# Mutational analysis of a minibinder against a DUF5615 protein

The target was a DUF5615 domain-containing protein from the Terrabacteria group, possibly a single domain of the full protein. The site comprised the end of a helix, a strand near the C-terminus and the adjoining loops, where acidic and hydrophobic side chains lay together. All structures and binding outcomes described here were predicted, with no experimental measurement behind them.

Target sequence: MPRYLLDANLSPKVGRYLSVQFGLDVRSLLAMGLGEIPDHEVLRLARSAGRVVITLDRDFVQPFSTGERFEQGVIYLDLPNSRRYIPDIQQILGAFFQDEAGTIDLEHALVILGEDRMEIYHS

Starting binder, 74 residues: MSKKGEKAAAKVKRYRRILAFHRGQFRAVYKALRAAYKENPTPENKRAINRALIYYSGVYRRLMRKIRELEALI

The two are predicted to dock like this:
Amino acid sequence: MPRYLLDANLSPKVGRYLSVQFGLDVRSLLAMGLGEIPDHEVLRLARSAGRVVITLDRDFVQPFSTGERFEQGVIYLDLPNSRRYIPDIQQILGAFFQDEAGTIDLEHALVILGEDRMEIYHS
Amino acid sequence: MSKKGEKAAAKVKRYRRILAFHRGQFRAVYKALRAAYKENPTPENKRAINRALIYYSGVYRRLMRKIRELEALI
Repeated sequence: MPRYLLDANLSPKVGRYLSVQFGLDVRSLLAMGLGEIPDHEVLRLARSAGRVVITLDRDFVQPFSTGERFEQGVIYLDLPNSRRYIPDIQQILGAFFQDEAGTIDLEHALVILGEDRMEIYHS
Repeated sequence: MSKKGEKAAAKVKRYRRILAFHRGQFRAVYKALRAAYKENPTPENKRAINRALIYYSGVYRRLMRKIRELEALI
């Protein structure tokens, strides 16, 4: 069962929601006091802890262009600013974990989620 | 809820069932292709996985777009 690391651009409330609703093991960078560490350190921490990163930050997907090896599972939320409130994020992640996550090898995939979009890349 | 809203709600349920059917088919195919790739990691076997992922992503987008359009009528 995958474990997760919530990037600092997501509220710890999202992490608590996922833990309560779906029984997921979620750690929040903000709740850990690590909100200011750079992206490469977030990825290193996630890899060493064996956690899939959940993030709003497009920079997490830039190094993993088509054909590159994924060393770390990532769930990237590609949402316009008007759809980044906590209820919006909870709704999108909730639907994903309810219906889709069990189908996907999340530890070795890049998943891009939007309101009606789910793209999955596996290297 | 209006009569138009009731018909839209019924269509949403139908489209979600269709999506669930495709999800089940995709899950079976994806599992088999992942096992084949793990046993024999050739570029051809990897391309098969990526084709299945692309296909399901397209089905998901088309159905979810319809669902969201109908939900606006509810």

The binder faced the site with two helices. Each variant was made from, and compared with, the template, meaning the best design up to that point. All mutations were in the binder, and target residues are identified as such.

## 1. R23N

Arg23, in helix 1, formed a salt bridge with target Glu100 and a hydrogen bond to the backbone of target Asp99. The variant ranked far lower and could not be placed reliably on the target. Asparagine, short and neutral, probably could not replace either interaction.

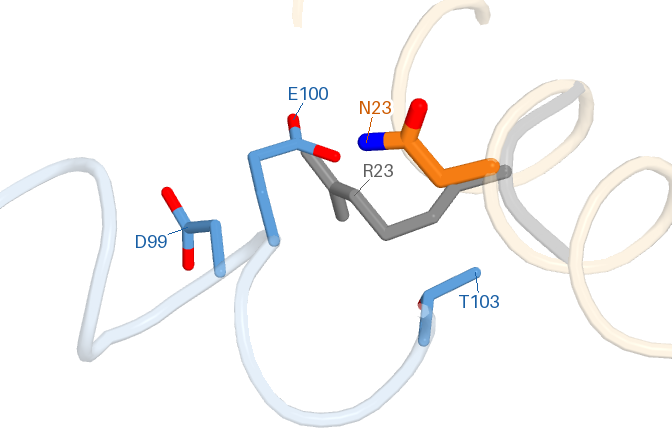
R23N overlaid on the template pose near target Asp99, Glu100 and Thr103, with the old side chain gray, the new one orange and target residues blue. Only one of the repeated predictions is pictured each time, with dashes for its possible hydrogen bonds; the description keeps to bonds found in a majority of the models.

## 2. L53W and Y56R

In helix 2, Leu53 lay against target Ile120 and His122, while Tyr56 contacted target Met118 and hydrogen-bonded to target Glu100. Predicted affinity fell sharply, and no dependable binding mode emerged. Crowding by tryptophan or loss of the tyrosine contacts could have been responsible.

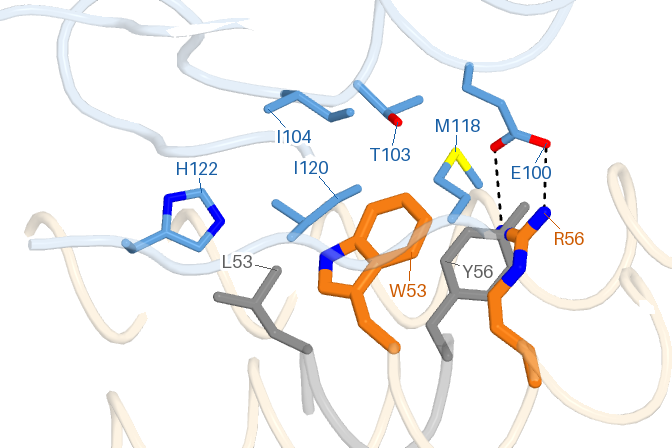
L53W and Y56R with target Glu100, Met118, Ile120 and His122.

## 3. R34V

Arg34, in helix 1, made a salt bridge with target Asp105 and a hydrogen bond to target His122. The predicted effect was neutral, and the template was retained. Valine only grazed target His122, suggesting that the arginine's polar contacts brought little net benefit.

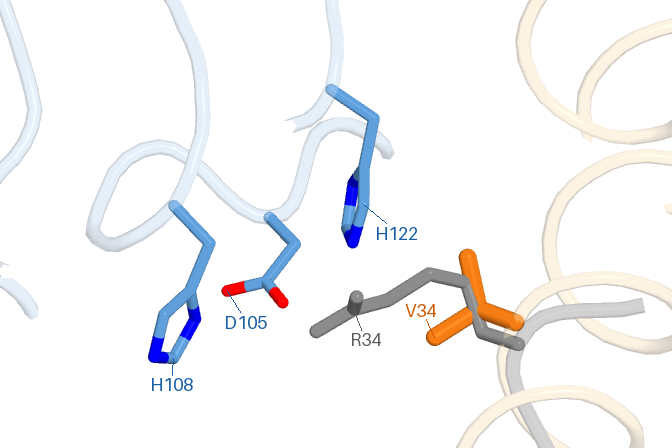
R34V with target Asp105, His108 and His122.

## 4. Y30W

Tyr30, in helix 1, rested on target Ile104. The variant was predicted to bind far worse, and its placement was uncertain. Although also aromatic, the larger indole may not have fitted the available space.

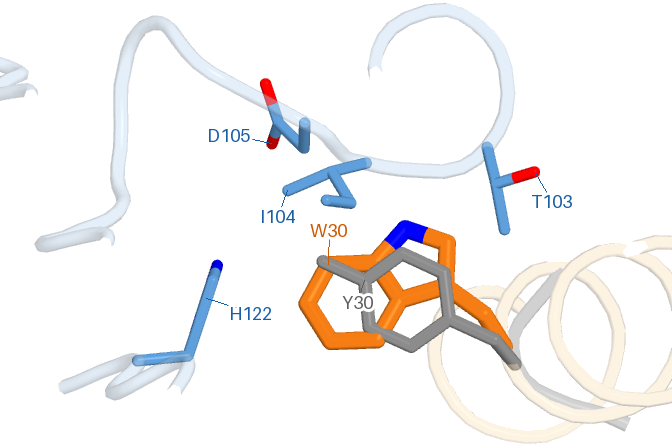
Y30W overlaid on the template pose near target Thr103, Ile104, Asp105 and His122.

## 5. K46S and S57W

In helix 2, Lys46 lightly touched target Ser123, and Ser57 hydrogen-bonded to the backbone of target Met118. The pair ranked far lower.

Ser46 made only marginal contacts, whereas Trp57 reached a broad target patch including Phe96, Leu113 and Met118. The binder shifted, and Arg23 exchanged its salt bridge to target Glu100 for one to target Asp99, losing its backbone hydrogen bond. The bulky ring probably displaced the binder at a cost its new contacts could not repay.

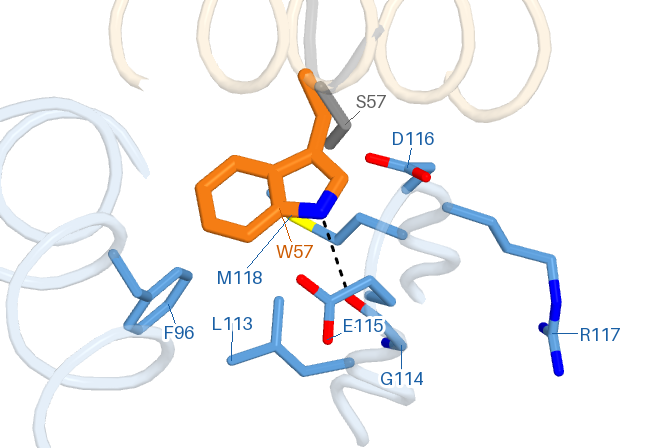
S57W near target Phe96, Leu113, Gly114 and Met118, with the template overlaid on the new pose.

## 6. L53A

Leu53 contacted Ile120 and His122 on the target strand. With alanine there, predicted affinity rose, and the variant became the template. Ala53 kept only the contact with target Ile120, which binder Phe26 now also reached. Removing the branched side chain may have let the helices settle more favorably against the strand.

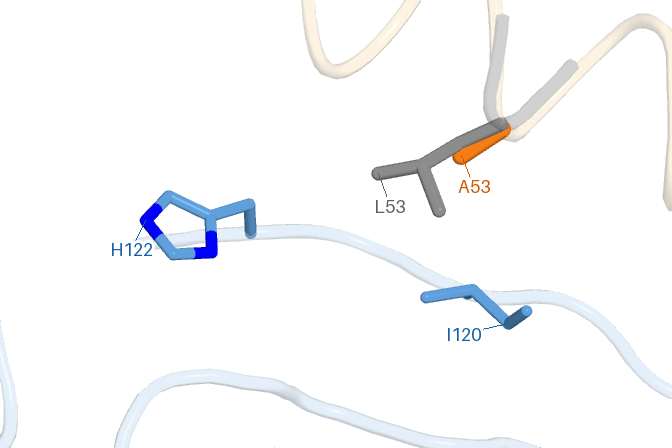
L53A with target Ile120 and His122.

## 7. R27K

Arg27, in helix 1, lay against target Thr103 and hydrogen-bonded to it. The predicted effect was strongly negative, leaving no well-defined complex. Because the charge was conserved, the reach or hydrogen-bonding geometry of arginine probably mattered.

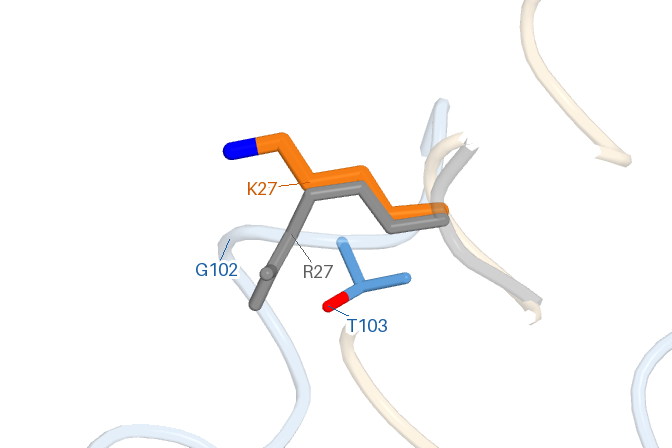
R27K overlaid on the template pose near target Gly102 and Thr103.

## 8. Y37S and Y56L

Tyr37, in helix 1, brushed target Arg69, His122 and Ser123. Tyr56 hydrogen-bonded to target Glu100 and touched target Met118. The variant ranked far lower.

Neither new residue held a stable contact, the binder moved, and Arg23 lost its hold on target Glu100. Loss of Tyr56 was the likelier cause, given its firmer contacts, but it was not tested alone.

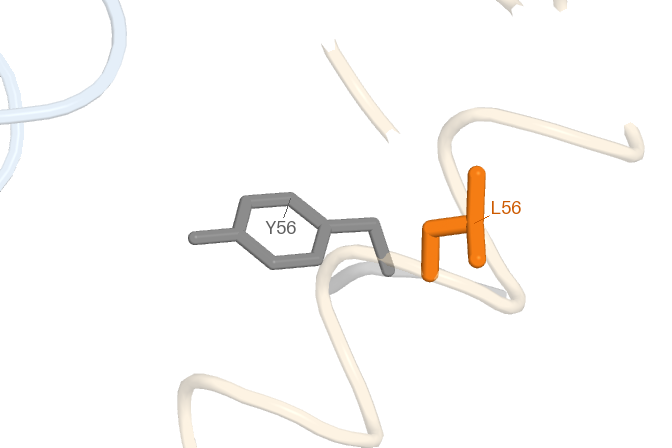
Y56L with the template overlaid on the new pose and no target residue near enough to draw.

## 9. S57N and R61V

Ser57 hydrogen-bonded to the target backbone at Met118 and Ile120, while Arg61, a turn along helix 2, skimmed target Asp116. This variant was predicted to bind worse.

Asn57 kept the bond to target Ile120 but not Met118, Val61 met target Arg117, and binder Tyr60 lost contact with target Asp116. Together with the S57W variant, this suggested that a small hydroxyl side chain suited position 57, although both variants carried a second mutation.

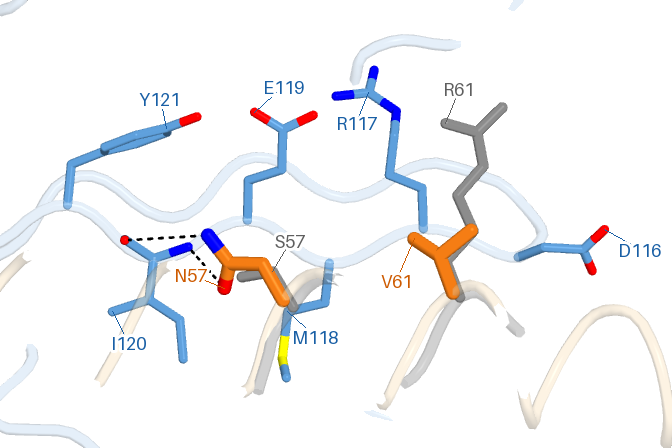
S57N and R61V with target Asp116 through Tyr121.

## 10. R34V and A53E

Arg34 paired with target Asp105 and touched target His122, and Ala53 contacted target Ile120. The variant ranked higher, and both mutations were carried forward.

Glu53 lay along target Ile120 and Tyr121 and hydrogen-bonded to the backbone of target His122, a residue that Val34 also touched. Binder Lys38 took over the salt bridge to target Asp105, and binder Lys46 bonded to the target backbone at His122 and Ser123. Tyr30 lost its contacts with target Ile104 and Asp105.

Since R34V had been neutral on an earlier template, glutamate probably supplied the gain. Unlike leucine or alanine, its side chain could both pack against the strand and accept a hydrogen bond from it.

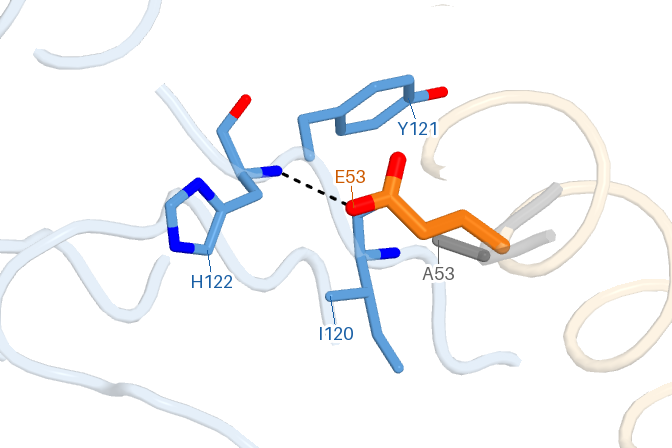
A53E with target Ile120, Tyr121 and His122.

## 11. R23I and V34I

Arg23 engaged target Asp99 and Glu100, and Val34 rested on target His122. Predicted affinity fell steeply, and no reliable pose was found. As with R23N, removing the long cationic side chain from this acidic patch was the likely cause, though V34I may have contributed.

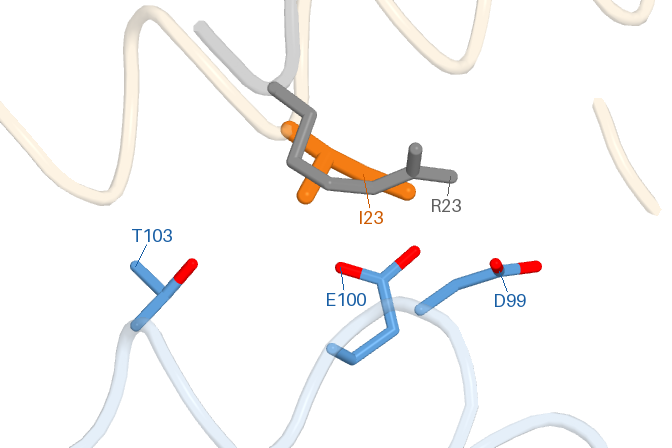
R23I overlaid on the template pose near target Asp99, Glu100 and Thr103.

## 12. N50Q and R68V

In helix 2, Asn50 had no persistent target contact, and Arg68 formed a salt bridge with target Asp116. The predicted effect was positive, making this variant the template.

Gln50 also lacked a stable contact, while Val68 lay against target Glu115. Elsewhere, Tyr30 reached target Ile120, and binder Lys31 touched target Thr103 and bonded to the backbone of target Gly102. Arg68 may have been dispensable because binder Arg65 also paired with target Asp116, but the contacts did not reveal which mutation helped.

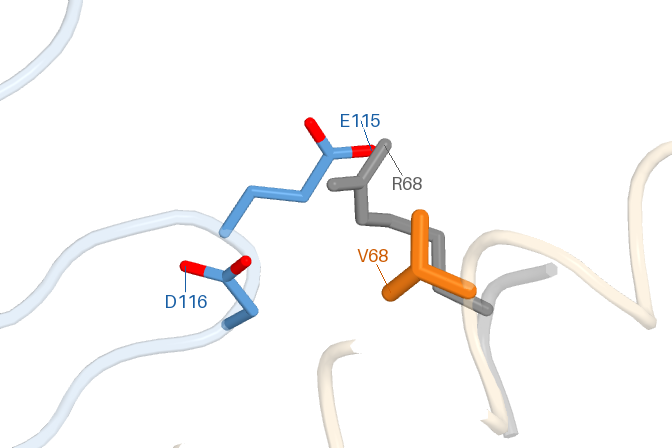
R68V with target Glu115 and Asp116.

## 13. K31E and Y60F

Lys31, in helix 1, contacted target Gly102 and Thr103. Tyr60, in helix 2, sat among target Glu100, Asp116, Arg117 and Met118. The variant was predicted to bind far worse and had no trustworthy placement. Charge reversal near an acidic surface was a plausible cause, as was loss of the tyrosine hydroxyl.

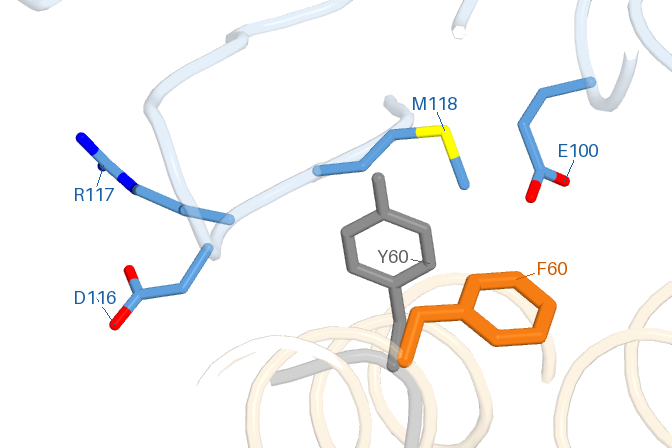
Y60F overlaid on the template pose near target Glu100, Asp116, Arg117 and Met118.

## 14. Y60N and R65N

Tyr60 spanned target Glu100 and Asp116 through Met118, while Arg65, also in helix 2, formed a salt bridge with target Asp116. The pair ranked far lower, with the binding mode unresolved. Two short amides probably could not replace the ring's packing and the charge pair.

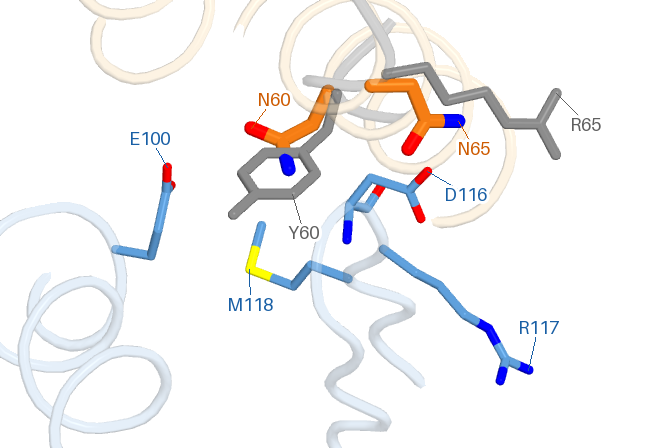
Y60N and R65N overlaid on the template pose near target Glu100, Asp116, Arg117 and Met118.

## 15. K31Q and Y60E

Lys31 bonded to the backbone of target Gly102, and Tyr60 lay against a target patch that included Glu100 and Asp116. Predicted affinity dropped greatly, and the complex was poorly defined. Those carboxylates may have repelled Glu60, although the loss of Lys31 could also have mattered.

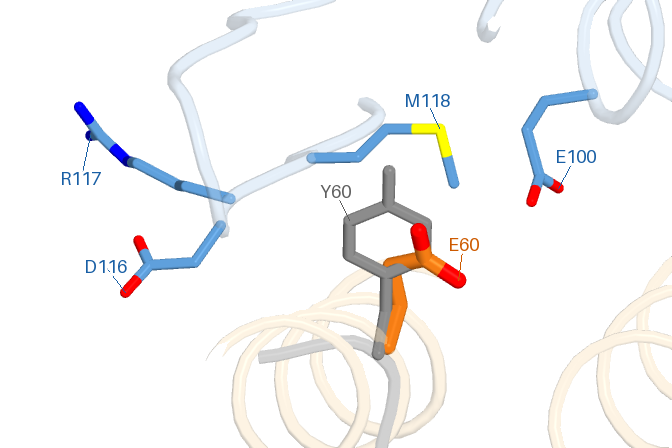
Y60E overlaid on the template pose near target Glu100, Asp116, Arg117 and Met118.

## 16. R27Q and E53R

Arg27 touched target Thr103, and Glu53 engaged the target strand from Ile120 to His122. The predicted effect was large and negative, and the binder could not be positioned with confidence. R27K suggested that losing Arg27 could suffice, and Arg53 would also be unable to accept the backbone hydrogen bond.

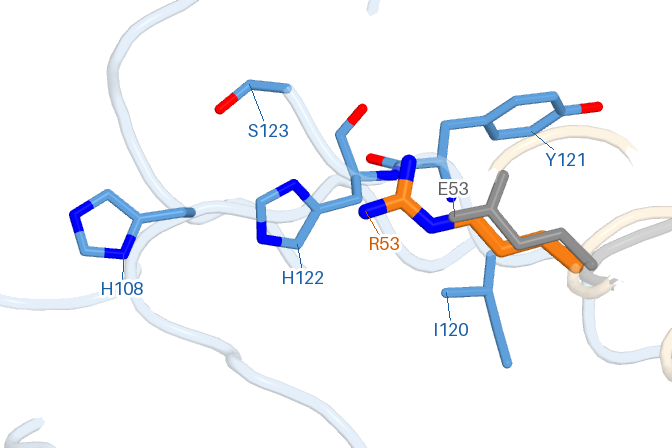
E53R overlaid on the template pose near target His108, Ile120, Tyr121 and His122.

## Final design and interface preferences

Variant 12 was the best overall and ranked far higher than the starting binder, from which it differed by R34V, N50Q, L53E and R68V. Its interface was predicted with confidence.

Final sequence: MSKKGEKAAAKVKRYRRILAFHRGQFRAVYKALVAAYKENPTPENKRAIQRAEIYYSGVYRRLMRKIVELEALI

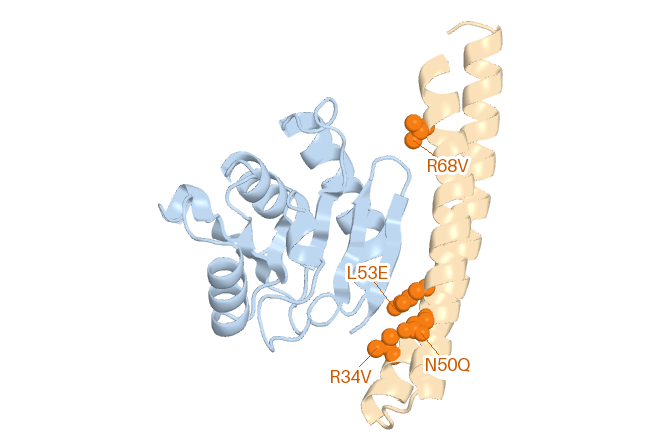
The final complex, with the target pale blue, the binder pale orange and side chains that differ from the start as orange spheres.

On helix 1, the predictions favored arginine at position 23, facing target Asp99 and Glu100, and at position 27, against target Thr103. Phe26 and Tyr30 covered target Ile120, while Lys31 and Lys38 added polar contacts. Valine sufficed at position 34.

On helix 2, they favored side chains that hydrogen-bonded to the backbone of the target strand, notably Glu53 and the small Ser57. Tyr56 and Tyr60 covered target Glu100 and Met118, and Arg65 paired with target Asp116. Support for these residues came from double mutations and was therefore less direct.

The predictions disfavored replacing Arg23 or Arg27, even with lysine in the latter case. Variants with tryptophan at positions 30, 53 or 57, or without Lys31, Tyr56 or Tyr60, also ranked far lower. Overall, the favored binder set long basic side chains against the acidic patches, aromatic rings over the hydrophobic residues, and hydrogen-bonding groups of modest size along the strand.